Fitting a nanobody to a bacterial YqgF/RNase H-like domain

How does a protein grip a surface where charged, polar and greasy groups lie side by side? Covering a hydrocarbon patch is usually favorable, but covering a polar group strips away water that the binder has to make up for. Our target, a bacterial YqgF/RNase H-like domain-containing protein, poses this problem across a helix, neighboring strands and a loop.

The target sequence is: MILGFDPGRDKCGLAVKGKDQEISYHQVIPSDQAIATIKRLSQQFPIETIVMGNQTTSKQWQGKIREVISAPIPIVLVDERYSTLEARDRYWQMYPPKGLQRLIPQGMRQPPRPIDDIVAILLIERL

The binder is a nanobody, which starts as: EVQLVESGGGVVQPGGSLRLSCVASRIIVRDEGMAWYRQTPGNQRDWLATIFIDGDTVYADSVKGRFTVSRDNAKNTVYLQMNSLRPEDTALYYCRDNYEDYWGQGTLVTVSS

Modelled complex:
């Protein structure tokens, strides 16, 4: 299974994807909860690869992950450019608008919650 | 407006137990992650425990095995069961929602002989 990680200053996105293209887990979490949550996910799921966005802080995050995961799971950096725009479109594909939302053009609809978890899904897909 | 109201704090001896409650209004605790933090004077708030949408939980190492987070969706309430309390657990305890970063006012826990 693959763990996707979208690190951020305030919020992080996490996702776990299996070989059948099924998303087994996706959550948005505050950044100070991320490392403990990654550790728990690595114990719960047979994670073979961690995919993460290539940012200026990526090395710091990799070091923190290595401190809590003893298994030699590879961490792969991927290009995250434009992933937020794609994640907004993906949100409405995953959660189609209903009722009055259908009257608002998609470019004007804002997801009703943070979507960092969907960014993490897209990072896995860019692997 | 969203409000989170903590209660259940008090004075307890070392080794004792307390159960904190966080009652939410204008948000639904089942629909997002909820977390407990604590703060001592002059320090930042420290994360302790989270309960996620699916009911799964994660804990900071400092409290794992002693603290348990749970929720009651019918009462829109999150709980922190604190066992085997130590003097270093003395702090102001806050609940927080993970999506919009609303905080409660805090409830004081004092662990002393």
């Amino acid at each position: 299974m693959i763990l996707g990680f979208d690190p951020g200053r305030d919020k992080c996105g996490l996702a776990v994807k299996g070989k059948d293209q099924e998303i087994s887990y996706h959550q948005v979490i505050p950044s100070d909860q991320a490392i403990a949550t990654i550790k728990r996910l690595s114990q719960q799921f047979p994670i073979e690869t961690i995919v993460m966005g290539n940012q200026t802080t990526s090395k710091q995050w990799q070091g923190k992950i290595r401190e809590v995961i003893s298994a030699p799971i590879p961490i792969v950096l991927v290009d995250e450019r434009y992933s937020t725009l794609e994640a907004r479109d993906r949100y409405w594909q995953m959660y189609p608008p209903k009722g009055l939302q259908r009257l608002i053009p998609q470019g004007m609809r804002q997801p009703p919650r943070p979507i960092d978890d969907i960014v993490a899904i897209l990072l896995i897909e860019r692997l | 407006e969203v409000q989170l109201v903590e209660s259940g704090g008090g004075v307890v001896q070392p080794g004792g137990s307390l159960r904190l409650s966080c009652v939410a209004s204008r948000i639904i605790v089942r629909d997002e992650g909820m977390a407990w933090y604590r703060q001592t004077p002059g320090n930042q708030r420290d994360w302790l425990a989270t309960i996620f949408i699916d009911g799964d939980t994660v804990y900071a190492d400092s409290v794992k095995g002693r603290f348990t987070v749970s929720r009651d969706n019918a009462k829109n309430t999150v709980y922190l069961q604190m066992n085997s309390l130590r003097p270093e657990d003395t702090a102001l305890y806050y609940c927080r929602d993970n999506y919009e970063d609303y905080w409660g006012q805090g409830t004081l826990v004092t662990v002393s002989s």

Residues are numbered sequentially along each chain, without an antibody numbering scheme. Every structure and change in binding here is computed, with nothing measured in the lab.

At the outset, the binder's framework residues Tyr37 and Trp47, together with CDR2, meet the target helix that carries Asp32, Gln33, Ala36, Thr37 and Arg40. CDR2 also reaches the strand at Gln27 and Ile29, while CDR3 lies against the target's Lys11, Val28, Pro30, Arg113 and Pro114. Each candidate changes the binder and is compared with the working design, the best one so far.

We begin with N98S, in CDR3, which is a far poorer predicted binder. The binder's Asn98 packs on the target's Pro30 and hydrogen bonds to Gln33, while its backbone bonds to Lys11. With serine, the complex has no reliable predicted arrangement. Serine is polar too, so the likely shortfall is in reach and hydrogen-bonding geometry.

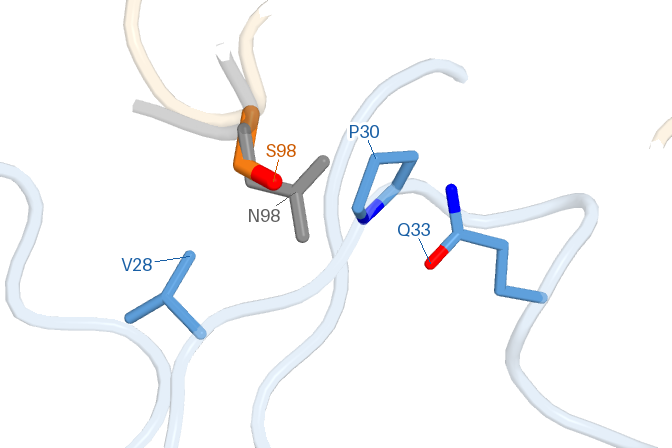
N98S near Val28, Pro30 and Gln33, with the old side chain in gray, the new one in orange and target residues in blue. Each close-up shows one of several predicted models, with close polar atoms joined by dashes; the text follows the consensus of the predictions, so the two can differ.

The next candidate pairs I53R in CDR2 with N98V, and the modelled interface deteriorates sharply. The binder's Ile53 only grazes the target's Gln27, and valine at 98 has no side-chain group that can bond to Gln33. Losing the amide is a plausible cause, but the binder finds no dependable placement and the arginine may contribute.

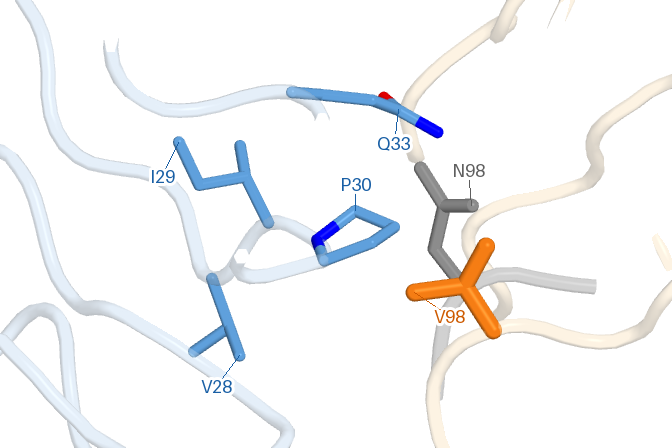
N98V beside the target's Val28, Ile29, Pro30 and Gln33.

T50H with D56M, both in CDR2, is expected to hurt a great deal. Histidine keeps the packing and hydrogen bond that Thr50 makes with the target's Gln33. Methionine trades Asp56's salt bridge to Arg40 for packing on Tyr25, Arg40 and Leu41. Meanwhile, the binder's Asn98 lets go of Pro30 and Gln33 and bonds to the target backbone at Val28. The bulkier histidine may be crowding it out, though the two changes cannot be separated.

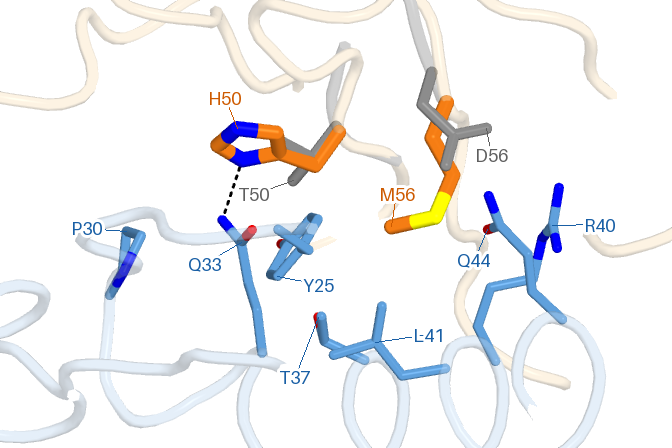
T50H and D56M among target residues including Tyr25, Gln33, Arg40 and Leu41.

Combining N98M and Y99M gives a much poorer predicted binder. Beside Asn98 in CDR3, Tyr99 rests on the target's Val28, Arg113 and Pro114. Flexible methionines offer neither the amide nor the flat ring, which may be why no convincing complex emerges. Either change could be responsible.

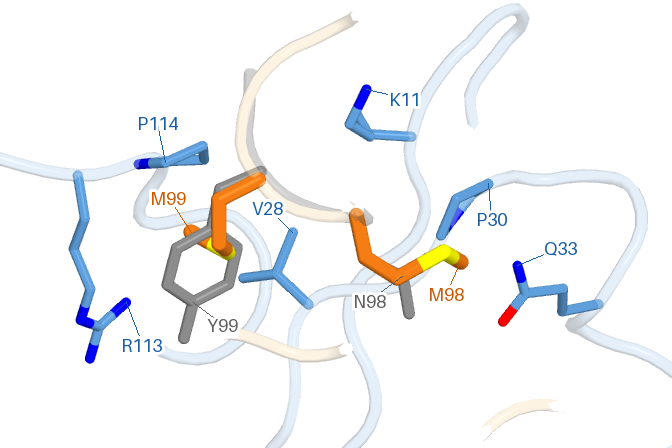
N98M and Y99M laid onto the earlier design's pose, near the target's Pro30, Gln33, Arg113 and Pro114.

With V58D, in CDR2, the modelled interface deteriorates badly. The binder's Val58 packs against Ala36 and Arg40 on the target helix. Aspartate might seem a natural partner for arginine, yet the binding arrangement becomes uncertain. Presumably this spot calls for hydrocarbon contact, and a carboxylate pays too much to shed its water.

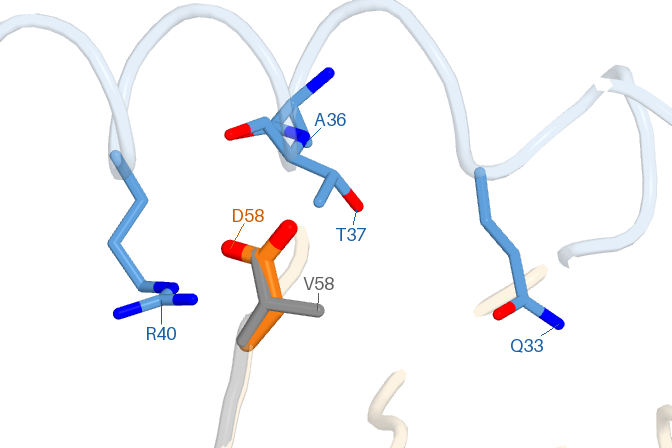
V58D laid onto the earlier design's pose, near the target's Gln33, Ala36, Thr37 and Arg40.

I53R together with V58D is also a far poorer predicted binder. The light touch on the target's Gln27 and the packing on its helix give way to a complex with no trustworthy geometry. Since V58D does this alone, we learn only that arginine at 53 does not rescue it.

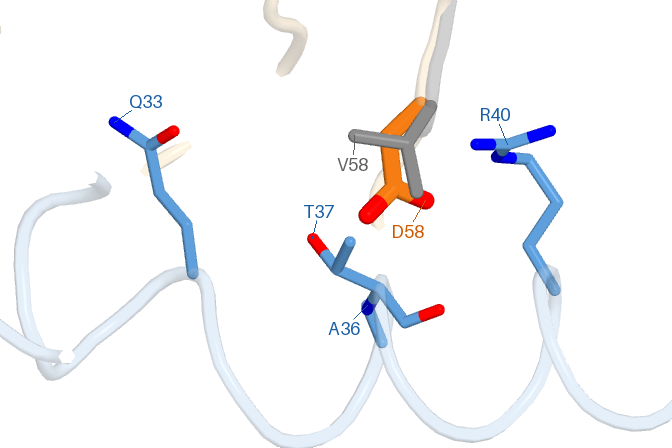
V58D from the paired candidate, laid onto the earlier design's pose by the target's Ala36 and Arg40.

F52N, in CDR2, is expected to hurt. The binder's Phe52 spans strand and helix, packing on the target's Gln27, Ile29 and Thr37, whereas asparagine reaches only Gln27. The binder's Val58 picks up Thr37, but Asn98 loses its backbone bond to Lys11. A small polar group seems a poor cover for the greasy side chain of Ile29.

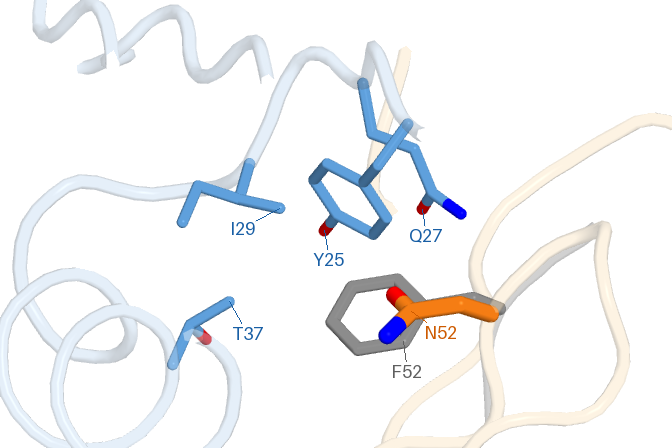
F52N with the target's Tyr25, Gln27, Ile29 and Thr37.

Y99N makes a poorer predicted binder. The asparagine's backbone hydrogen bonds to the target's Lys11, but the tyrosine's packing on Val28, Arg113 and Pro114 is gone, and the binder's Phe52 slips off Gln27. The bond apparently cannot replace a broad ring lying against proline and arginine.

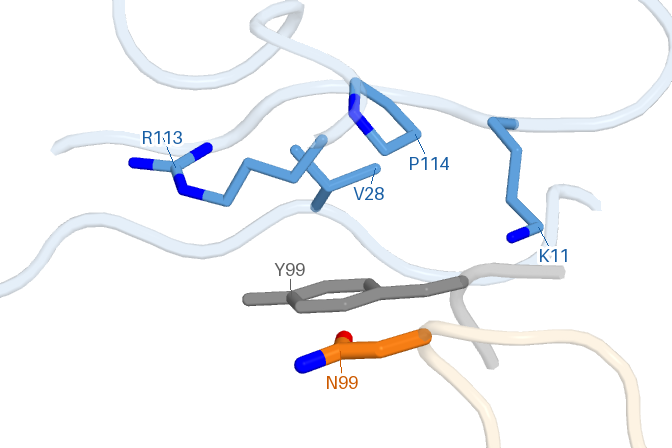
Y99N with the target's Lys11, Val28, Arg113 and Pro114.

When N98S comes with Y99Q, the modelled interface deteriorates severely. This removes both the amide that meets the target's Gln33 and the ring that meets Arg113 and Pro114, and the binder has no well-defined position. N98S is sufficient for such a result, so glutamine's own effect is unknown.

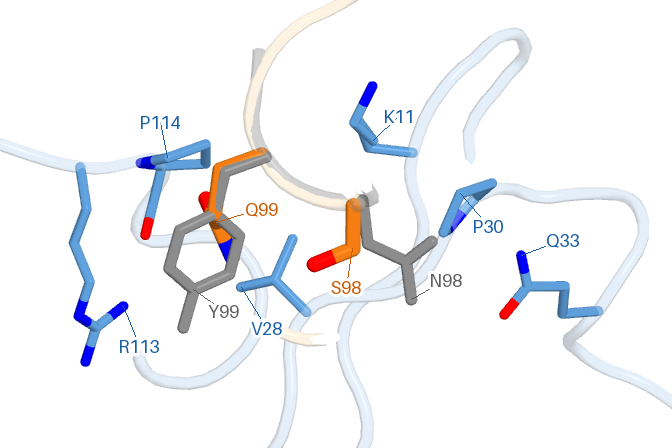
N98S and Y99Q laid onto the earlier design's pose, near the target's Pro30, Gln33, Arg113 and Pro114.

F52R is expected to hurt greatly. With arginine replacing the ring that covers the target's Gln27, Ile29 and Thr37, the predicted placement becomes unreliable. A positive charge beside Ile29, and near the target's Arg40, is probably unwelcome. Taken with F52N, this suggests a need for nonpolar bulk.

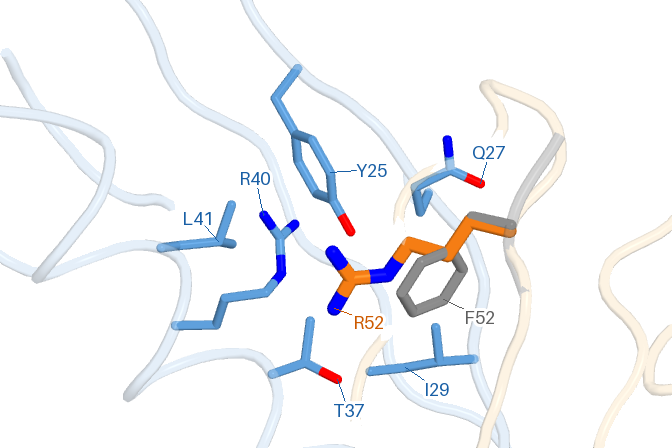
F52R laid onto the earlier design's pose, near target residues including Gln27, Ile29, Thr37 and Arg40.

T57E, in CDR2, leaves predicted binding essentially unchanged. Threonine and glutamate alike only brush the target's Arg40, and no salt bridge forms, so the added charge seems to go unused. The starting sequence remains the working design.

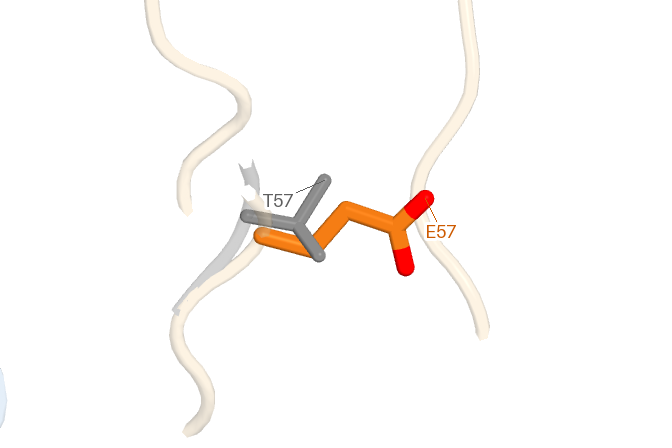
T57E, with no target residue close enough to be drawn.

E32R, in CDR1, gives a better predicted binder. Neither glutamate nor arginine holds a steady contact with the target, and the binder's Asn98 actually loses its backbone bond to Lys11. The contacts do not explain the gain. E32R is carried into the working design.

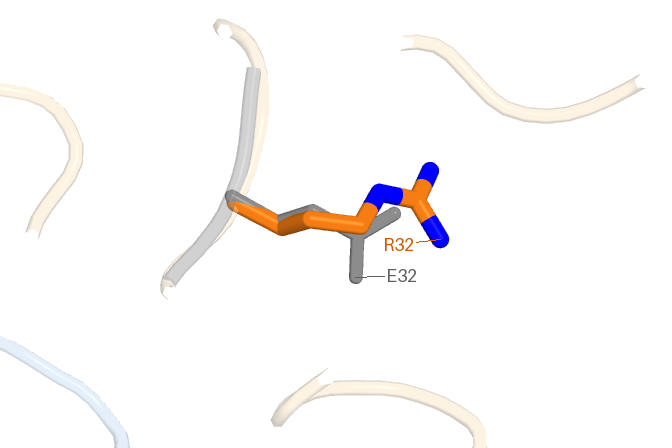
E32R, with no target residue near enough to appear.

On this new background, V58I is expected to hurt. Valine packs on the target's Ala36 and Arg40, while isoleucine packs on Thr37 and Arg40. The binder's Thr57 also loses a backbone hydrogen bond that it makes to Arg40 in the working design. Alongside V58D, this suggests that size matters here as well as greasiness.

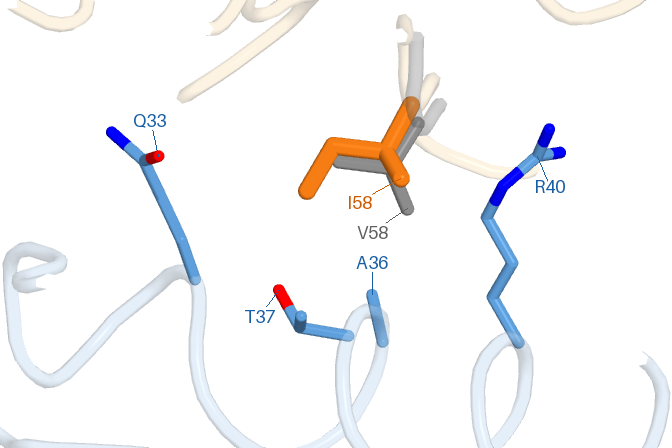
V58I against the target's Gln33, Ala36, Thr37 and Arg40.

With I53P and D56G together in CDR2, the modelled interface improves. Proline packs on the target's Gln27, which isoleucine merely skims. Glycine gives up the salt bridge and scarcely meets Arg40, and the binder's Val58 leaves Ala36. Proline restricts a backbone and glycine permits unusual angles, so the pair may reshape the loop favorably, but neither can be credited alone. Both join the working design.

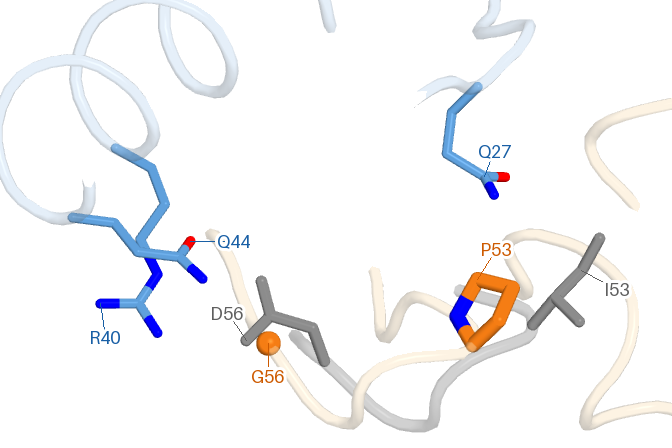
I53P and D56G near the target's Gln27, Arg40 and Gln44.

G33T, in CDR1, yields a poorer predicted binder. Threonine hydrogen bonds to the target's Gln27, which glycine hardly reaches. The binder also gains a salt bridge from Asp54 to Arg40, and packing of Phe52 on Arg40 and Val58 on Ala36. However, its Pro53 comes off Gln27, and Tyr99 loses both its packing on Val28 and the backbone bond it has been making to Lys11. The added side chain seems to shift the binder toward the helix at the expense of the strands.

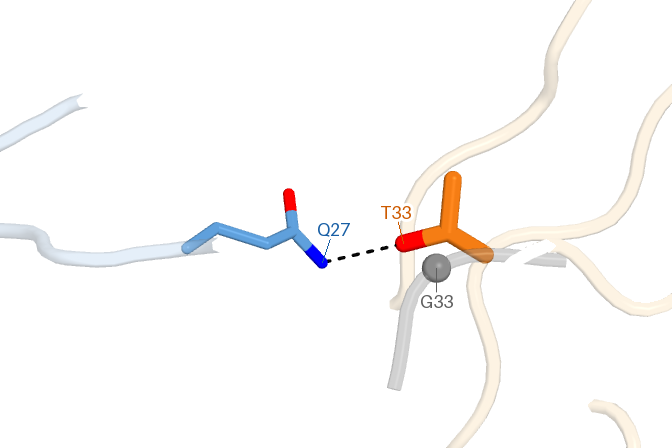
G33T beside the target's Gln27.

Y99W is expected to help. Tryptophan keeps the backbone bond to the target's Lys11 and the packing on Arg113 and Pro114, though it gives up Val28. The binder's Asn98 also regains its backbone bond to Lys11. The larger ring may cover the target loop more fully, consistent with the loss seen for asparagine. This change is kept.

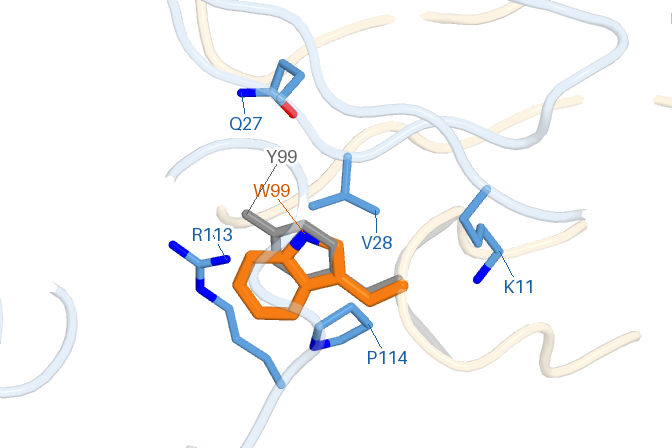
Y99W with the target's Lys11, Gln27, Val28, Arg113 and Pro114.

The best design overall thus carries E32R, I53P, D56G and Y99W. It is a far better predicted binder than the start, and its interface is modelled with confidence.

Its sequence is: EVQLVESGGGVVQPGGSLRLSCVASRIIVRDRGMAWYRQTPGNQRDWLATIFPDGGTVYADSVKGRFTVSRDNAKNTVYLQMNSLRPEDTALYYCRDNWEDYWGQGTLVTVSS

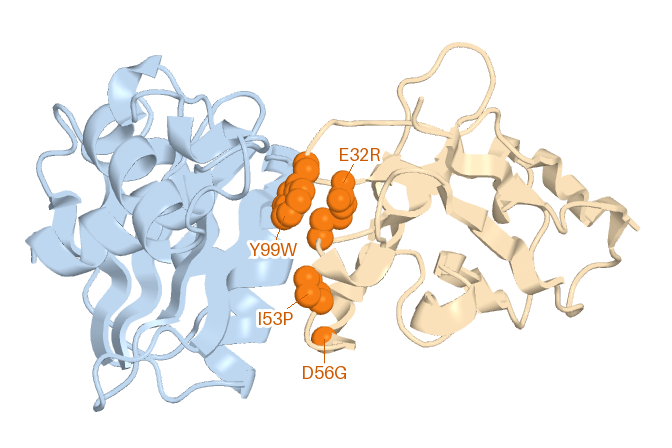
The final complex, with the target in pale blue, the binder in pale orange and side chains that differ from the start as orange spheres.

So what does this target want? The predictions favor a binder with an amide at 98 to meet the target's Gln33 and Pro30, a nonpolar ring at 52 over Ile29, and a large aromatic at 99 against Arg113 and Pro114. They favor compact valine at 58 against the helix and glycine at 33, along with Pro53 and Gly56 as a pair and, for unclear reasons, Arg32. The binder's Tyr37, Trp47 and Thr50 hold the helix around Gln33, Arg96 rests on Pro30, and Asp101 pairs with Lys11, although none of these is tested alone.

The predictions argue against shortening the side chain at 98, putting polar or charged groups at 52, adding charge or bulk at 58, and exchanging the ring at 99 for a small polar group. They also give little reason to chase the target's Arg40 with acidic residues: the best design does without that salt bridge, and a new polar contact is no guarantee of a gain when it disturbs the packing around it.